# Reading a minibinder interface on SpoVG

The target is the putative septation protein SpoVG from Exiguobacterium sibiricum. The site is a stretch of β-strand surface, bordered by loops and a helix, and the binder is a helical miniprotein of 91 residues.

Target sequence: MNVTDVKIRRVVAEGRMKALASITLDHEFVVHDLRVIEGNSGLFVAMPSKRTQEGIFRDVAHPINALMRKKVEDSVLEAYAIREENGEASELELAALEATDPS

Starting binder: SRAIRRMKNYAMSRVRREGPGDPAATRLAVDAMRRFGNFALGTDDLDLIGALDRYLADQIRLEIKNPGFRNFALNLLEDFFEFVEDEVRSQ

Here is the predicted structure of the unmutated complex.
């Protein structure tokens, strides 16, 4: 099973919550509300969760083996990193287009 | 808080004592307690602390093969999360 698309929505506000993510599996199934969170040792990806009737939180969609867990996390973090780069590059490119350089 | 820091140190030490002679599994569980404790020392957002708890529990569940040590580490992490939850809500 493979992650075939990732959509990132950056969180504008301050804090450890950096983005929401949606993943598409094998072009056929979508999971929403993954979270990109800044831990003390770098970013990690939290699965969507809900509070149960017993008052504990449970992930509602999650990998059940280490290989799939790695695929999901790596795909989401790669997409997050690319979006950060493209956002910055786009701002620089727009600024360059607005400034006419005769050089 | 000092209480969360003490619990972190206790949890890390307890994992080291209970380790099954598998250094990689022991390191993984010690790292989980350290990461959880350090995160909880840096924020009082129980939603984010809970997210890290579930992330680390999944890591332990999927990567530690010895069932006795795995269950020990999961139970200790659960106790640590409950301790942190009580500390944050009492403030």
């Amino acid at each position: 099973m493979n992650v075939t698309d990732v959509k990132i929505r950056r969180v504008v506000a301050e804090g450890r919550m950096k983005a929401l993510a949606s993943i598409t599996l094998d072009h056929e199934f979508v999971v929403h509300d993954l979270r990109v969170i800044e831990g003390n040792s770098g970013l990690f990806v939290a699965m969507p969760s809900k509070r149960t009737q017993e008052g504990i939180f449970r992930d509602v969609a999650h990998p059940i083996n280490a290989l799939m867990r790695k695929k999901v996390e790596d795909s989401v973090l790669e997409a997050y990193a690319i979006r950060e780069e493209n956002g910055e590059a786009s701002e620089l490119e727009l600024a360059a287009l607005e400034a006419t350089d005769p050089s | 808080s000092r209480a969360i820091r003490r619990m972190k140190n206790y949890a890390m030490s307890r994992v080291r004592r209970e380790g099954p002679g598998d250094p990689a599994a022991t390191r993984l569980a010690v790292d989980a307690m350290r990461r959880f404790g350090n995160f909880a020392l840096g924020t009082d957002d129980l939603d984010l602390i809970g997210a890290l708890d579930r992330y680390l529990a999944d890591q332990i569940r999927l990567e530690i093969k010895n069932p006795g040590f795995r269950n020990f580490a999961l139970n200790l992490l659960e106790d640590f999360f409950e301790f942190v939850e009580d500390e944050v809500r009492s403030q």

In the starting model, binder helix 3 lies across the target's strands and reaches its helix at R69 and E73, while binder helix 2 meets the loops carrying target R16 and N40. All structures here are computed, and the effect of each change is inferred from the predicted interface, with nothing measured. Each step alters the baseline, meaning the best binder so far.

## 1. P20A

Binder P20 sits in a loop and makes no steady contact with the target. With alanine there, predicted engagement is comparable to the baseline, so proline stays.

A20 is equally detached. Elsewhere, binder Y55 gains a hydrogen bond to target R69 while binder L62 loses its packing against that arginine, with no evident net effect.

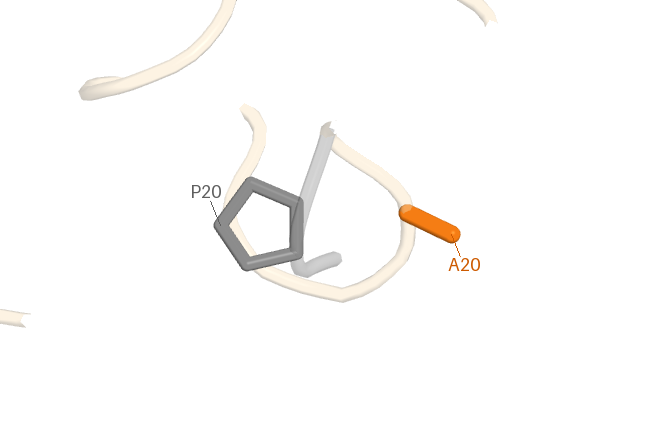
P20A, with the old side chain in gray and the new in orange; target residues are blue in close-ups, but none is near enough to appear here. Throughout, dashed lines are the polar contacts of just the one model drawn; the text follows the consensus of the predictions, so the two can differ.

## 2. Y55L

Binder Y55, in helix 3, lies against target F44, R69 and E73, with a hydrogen bond to E73 and a backbone hydrogen bond involving R69. Leucine brings a large loss in predicted affinity and is dropped.

The binder can no longer be placed reliably. Leucine keeps the hydrophobicity but lacks the ring and hydroxyl, which suggests that this spot needs tyrosine's reach and polar tip.

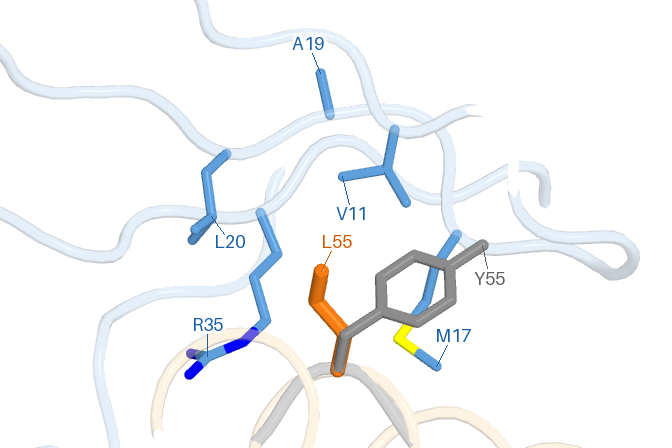
Y55L, with the old binder superposed on the new pose, beside target V11, M17, A19, L20 and R35.

## 3. L52Y

One turn earlier in helix 3, binder L52 rests on target F44. The thing to know about L52Y is that it greatly weakens the predicted interaction, so leucine stays.

Tyrosine still meets F44, and binder Y55 even gains a hydrogen bond to target R69. The contacts do not explain the loss, though the larger ring may simply fit poorly.

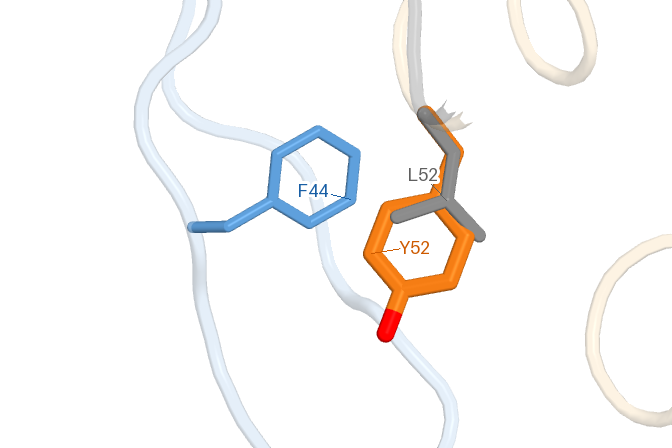
L52Y beside target F44.

## 4. N38H/L62W

Binder N38, in helix 2, makes a backbone hydrogen bond with target N40, and binder L62, in helix 3, touches target I64, N65 and R69. In this variant, predicted recognition of the target is poorer, and neither change is kept.

H38 leans on N40. W62 extends leucine's footprint to target P63 and A66 and hydrogen-bonds to the I64 backbone. Despite some added packing elsewhere, binder D47 loses its salt bridge to target R35, and binder Y55 its backbone bond with R69. The bulkier residues may nudge helix 3 away from these partners, but their effects cannot be separated.

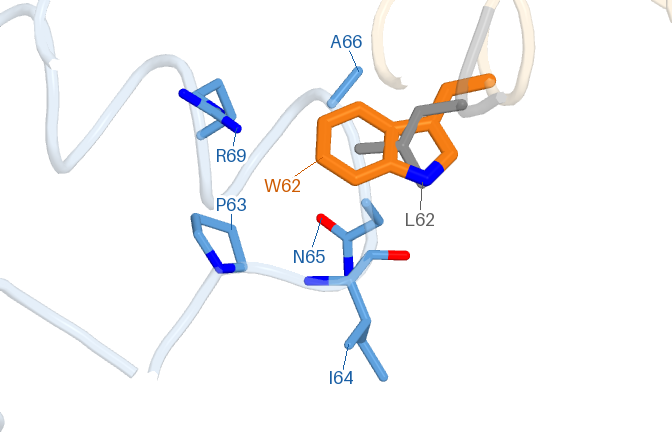
L62W among target P63, I64, N65, A66 and R69.

## 5. R54Y

Binder R54, in helix 3, packs against target F57 and D59, forms a salt bridge with D59 and hydrogen-bonds to S49, although the target's positive R35 is close by. Tyrosine is predicted to make the design bind far worse, and is discarded.

No dependable pose emerges. Presumably arginine's pairing with D59 and its other contacts are worth more than any relief from repulsion by R35.

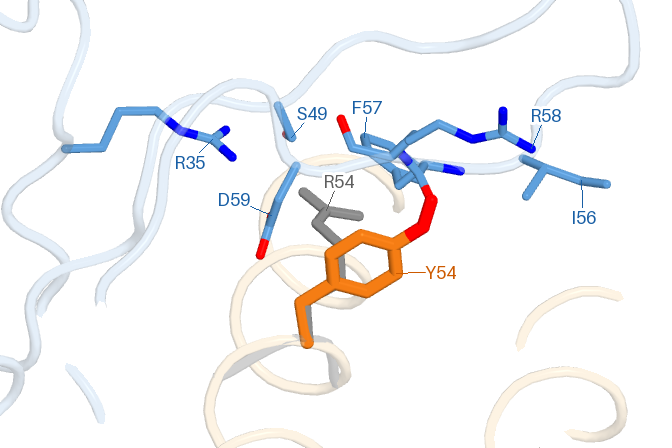
R54Y with target R35, S49, F57 and D59.

## 6. L48W/R54W/Q59W

Along binder helix 3, L48 covers target I37, R54 engages target S49, F57 and D59, and Q59 only grazes target R69. In the model, this combination is strongly affinity-reducing, and the baseline stands.

The binder's placement is again uncertain. Losing R54 could be enough, given step 5, so we learn little about tryptophan at the other positions.

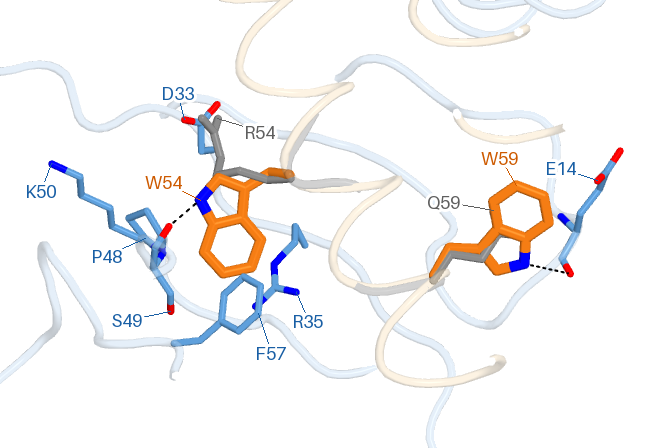
R54W/Q59W, with the old binder overlaid on the new pose, near target residues including D33, R35, S49 and F57.

## 7. L41A/G42S/Q59E

In binder helix 2, L41 has no persistent target contact and G42 just brushes target R16; in helix 3, Q59 is at the fringe of target R69. Predicted engagement falls far below the baseline, and the set is rejected.

There is no trustworthy pose to inspect, and the sparse original contacts offer no explanation. Trimming L41 might disturb the binder's own packing, but no single change can be blamed.

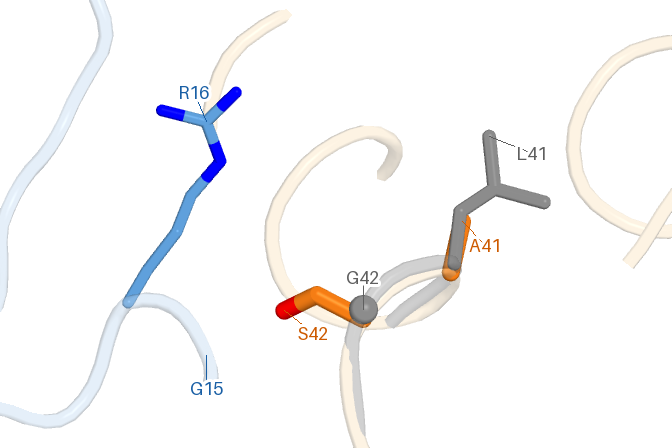
L41A/G42S near target G15 and R16, with the old binder superposed on the new pose.

## 8. F39W/T43W

Binder F39, in helix 2, sits against target R16 and G39, while binder T43, in the following loop, scarcely reaches R16. The pair gives a large drop in predicted affinity and is set aside.

The pose shifts: W39 moves onto target S41 and F44, and W43 covers target R16, I37, G39 and F44. Binder R54 loses its salt bridge to target D59, and binder Y55 its backbone bond with target R69. The large rings seem to gain packing at the expense of helix 3's polar contacts.

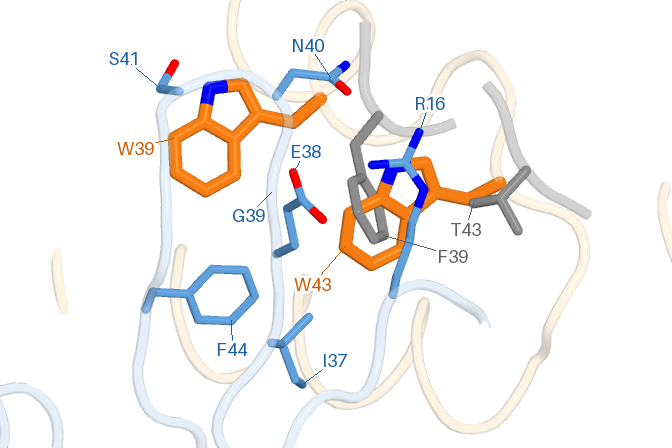
F39W/T43W with target R16, I37, G39, S41 and F44.

## 9. F39E/G42Q/R54L

Binder F39 contacts target R16 and G39, binder G42 lies at the edge of R16, and binder R54 pairs with target D59. Together these changes severely weaken the predicted interaction, so none is retained.

The model finds no convincing arrangement. Removing both aromatic packing and a salt bridge is a plausible cause, with the role of Q42 unresolved.

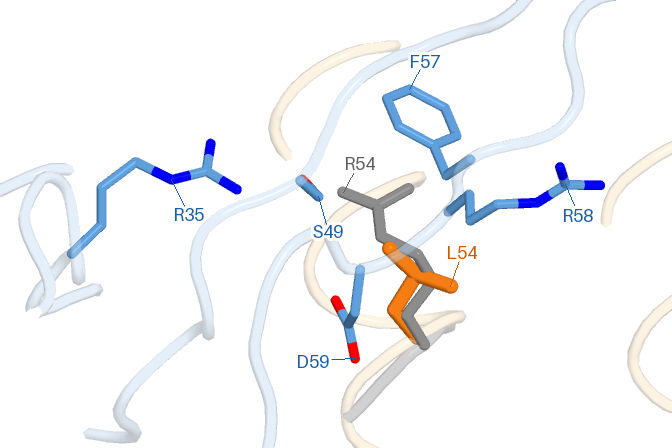
R54L with target R35, S49, F57, R58 and D59.

## 10. N38D

Binder N38 meets target N40 through a backbone hydrogen bond. In the aspartate variant, predicted recognition is slightly better, and it becomes the baseline.

D38 packs against N40 without that bond, so the contacts do not account for the gain. A negative charge of similar size may suit the neighborhood of target R16, although no salt bridge appears.

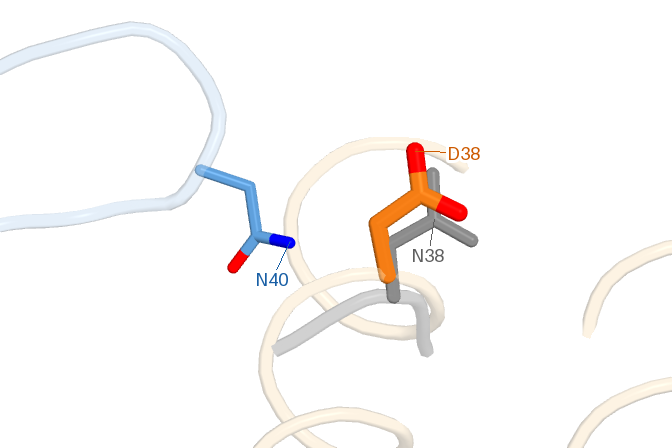
N38D beside target N40.

## 11. G42S/D53Y

Binder G42 makes only glancing contact with target R16, and binder D53, in helix 3, has no regular target partner. The changes make the design bind better in the prediction, and both join D38 in the baseline.

S42 hydrogen-bonds to target R16 and N40, and binder D38 recovers the backbone bond with N40. Y53 stays off the interface. A small hydroxyl bridging the target's loops is the likelier explanation, though an indirect contribution from Y53 cannot be excluded. G42S was also present in step 7, where the loss probably reflects its companions or the different background.

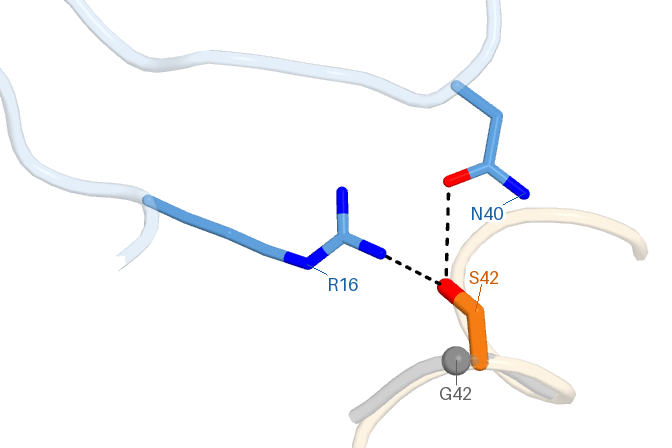
G42S with target R16 and N40.

## 12. D47I/Y55N

In binder helix 3, D47 forms a salt bridge with target R35, and Y55 spans target F44, R69 and E73. The pair is computed to be sharply affinity-reducing, and is not carried forward.

I47 finds no lasting partner. N55 still touches F44 and bonds to the backbone of target V45, but loses R69 and E73. New contacts from binder Q59 and E63 to R69 apparently cannot compensate. Shortening Y55 probably hurts, as in step 2, and the missing salt bridge may add to the cost.

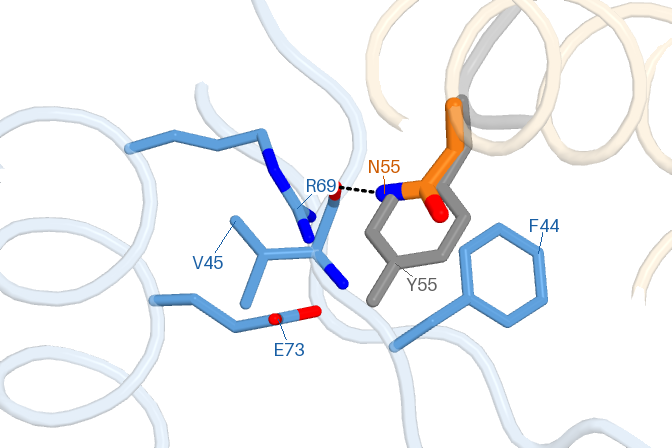
Y55N with target F44, V45, R69 and E73.

## 13. R54L/Y55M

Binder R54 holds target S49, F57 and D59, while its neighbor Y55 links target F44 to the target helix. Predicted engagement is much reduced relative to the baseline, which remains unchanged.

L54 lies against target F57, R58 and D59, and M55 against F44, but their predecessors' polar bonds are gone. So are the links from binder D47 to target R35 and from binder S42 to target N40. Hydrophobic contact alone appears insufficient here.

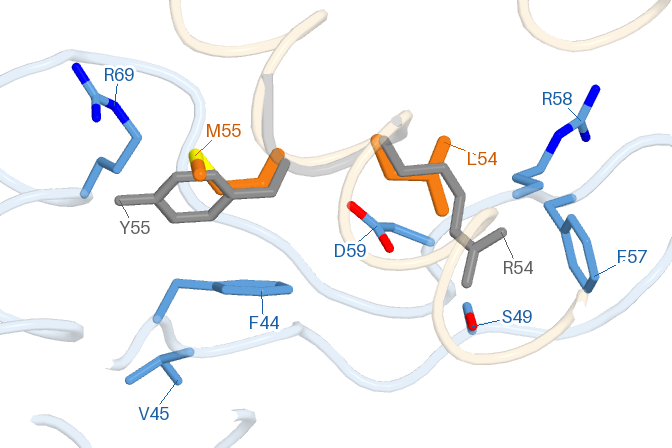
R54L/Y55M with target F44, S49, F57, R58, D59 and R69.

## 14. G50N/D58G/K65P

Binder G50, in helix 3, and K65, in a loop, have no steady target contacts; binder D58, also in helix 3, sits near the similarly negative target D59. This variant gains predicted affinity and becomes the baseline.

N50 now packs against target F57, G58 only skims target R69, and P65 remains clear of the target. Relief of charge repulsion and the added packing are both plausible reasons, and proline may stiffen the loop, but none is tested alone.

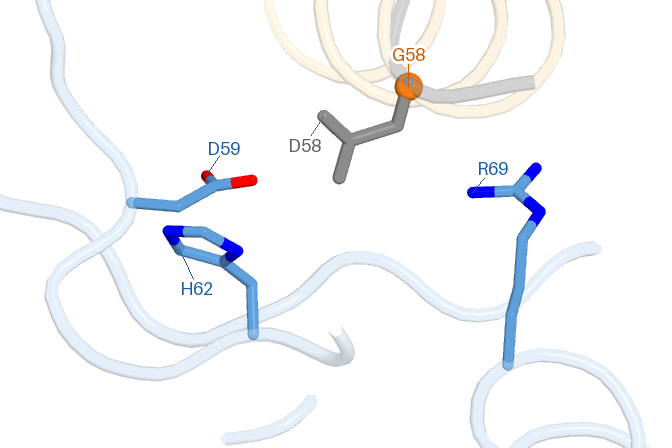
D58G with target D59, H62 and R69.

## What the target favors

The best design is that of step 14, carrying N38D/G42S/G50N/D53Y/D58G/K65P. It is predicted to bind far better than the start, with a confidently modelled interface.

Final binder: SRAIRRMKNYAMSRVRREGPGDPAATRLAVDAMRRFGDFALSTDDLDLINALYRYLAGQIRLEIPNPGFRNFALNLLEDFFEFVEDEVRSQ

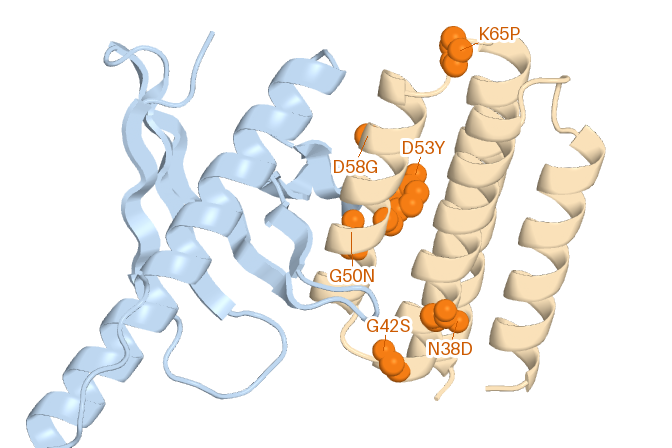
The final complex, with the target pale blue, the binder pale orange and side chains that differ from the start as orange spheres.

The predictions favor a helix 3 that combines packing with polar bonds: arginine at binder position 54 for target F57 and D59, and tyrosine at 55 for target F44, R69 and E73. Leucine is preferred to tyrosine at binder position 52. Binder D47 pairs with target R35, binder L48 covers target R16 and I37, and binder L62 meets target I64, N65 and R69, though none of these was changed alone.

At the margins, the favored design keeps binder F39 against target R16 and G39, and places the small polar D38 and S42 by target N40. It also sets binder N50 on target F57 and has no acid at position 58 facing target D59. Apart from D38, these preferences rest on combined changes.

The predictions argue against replacing binder R54 or Y55 and against crowding the interface with larger aromatics, whose extra packing tends to come at the cost of salt bridges and hydrogen bonds.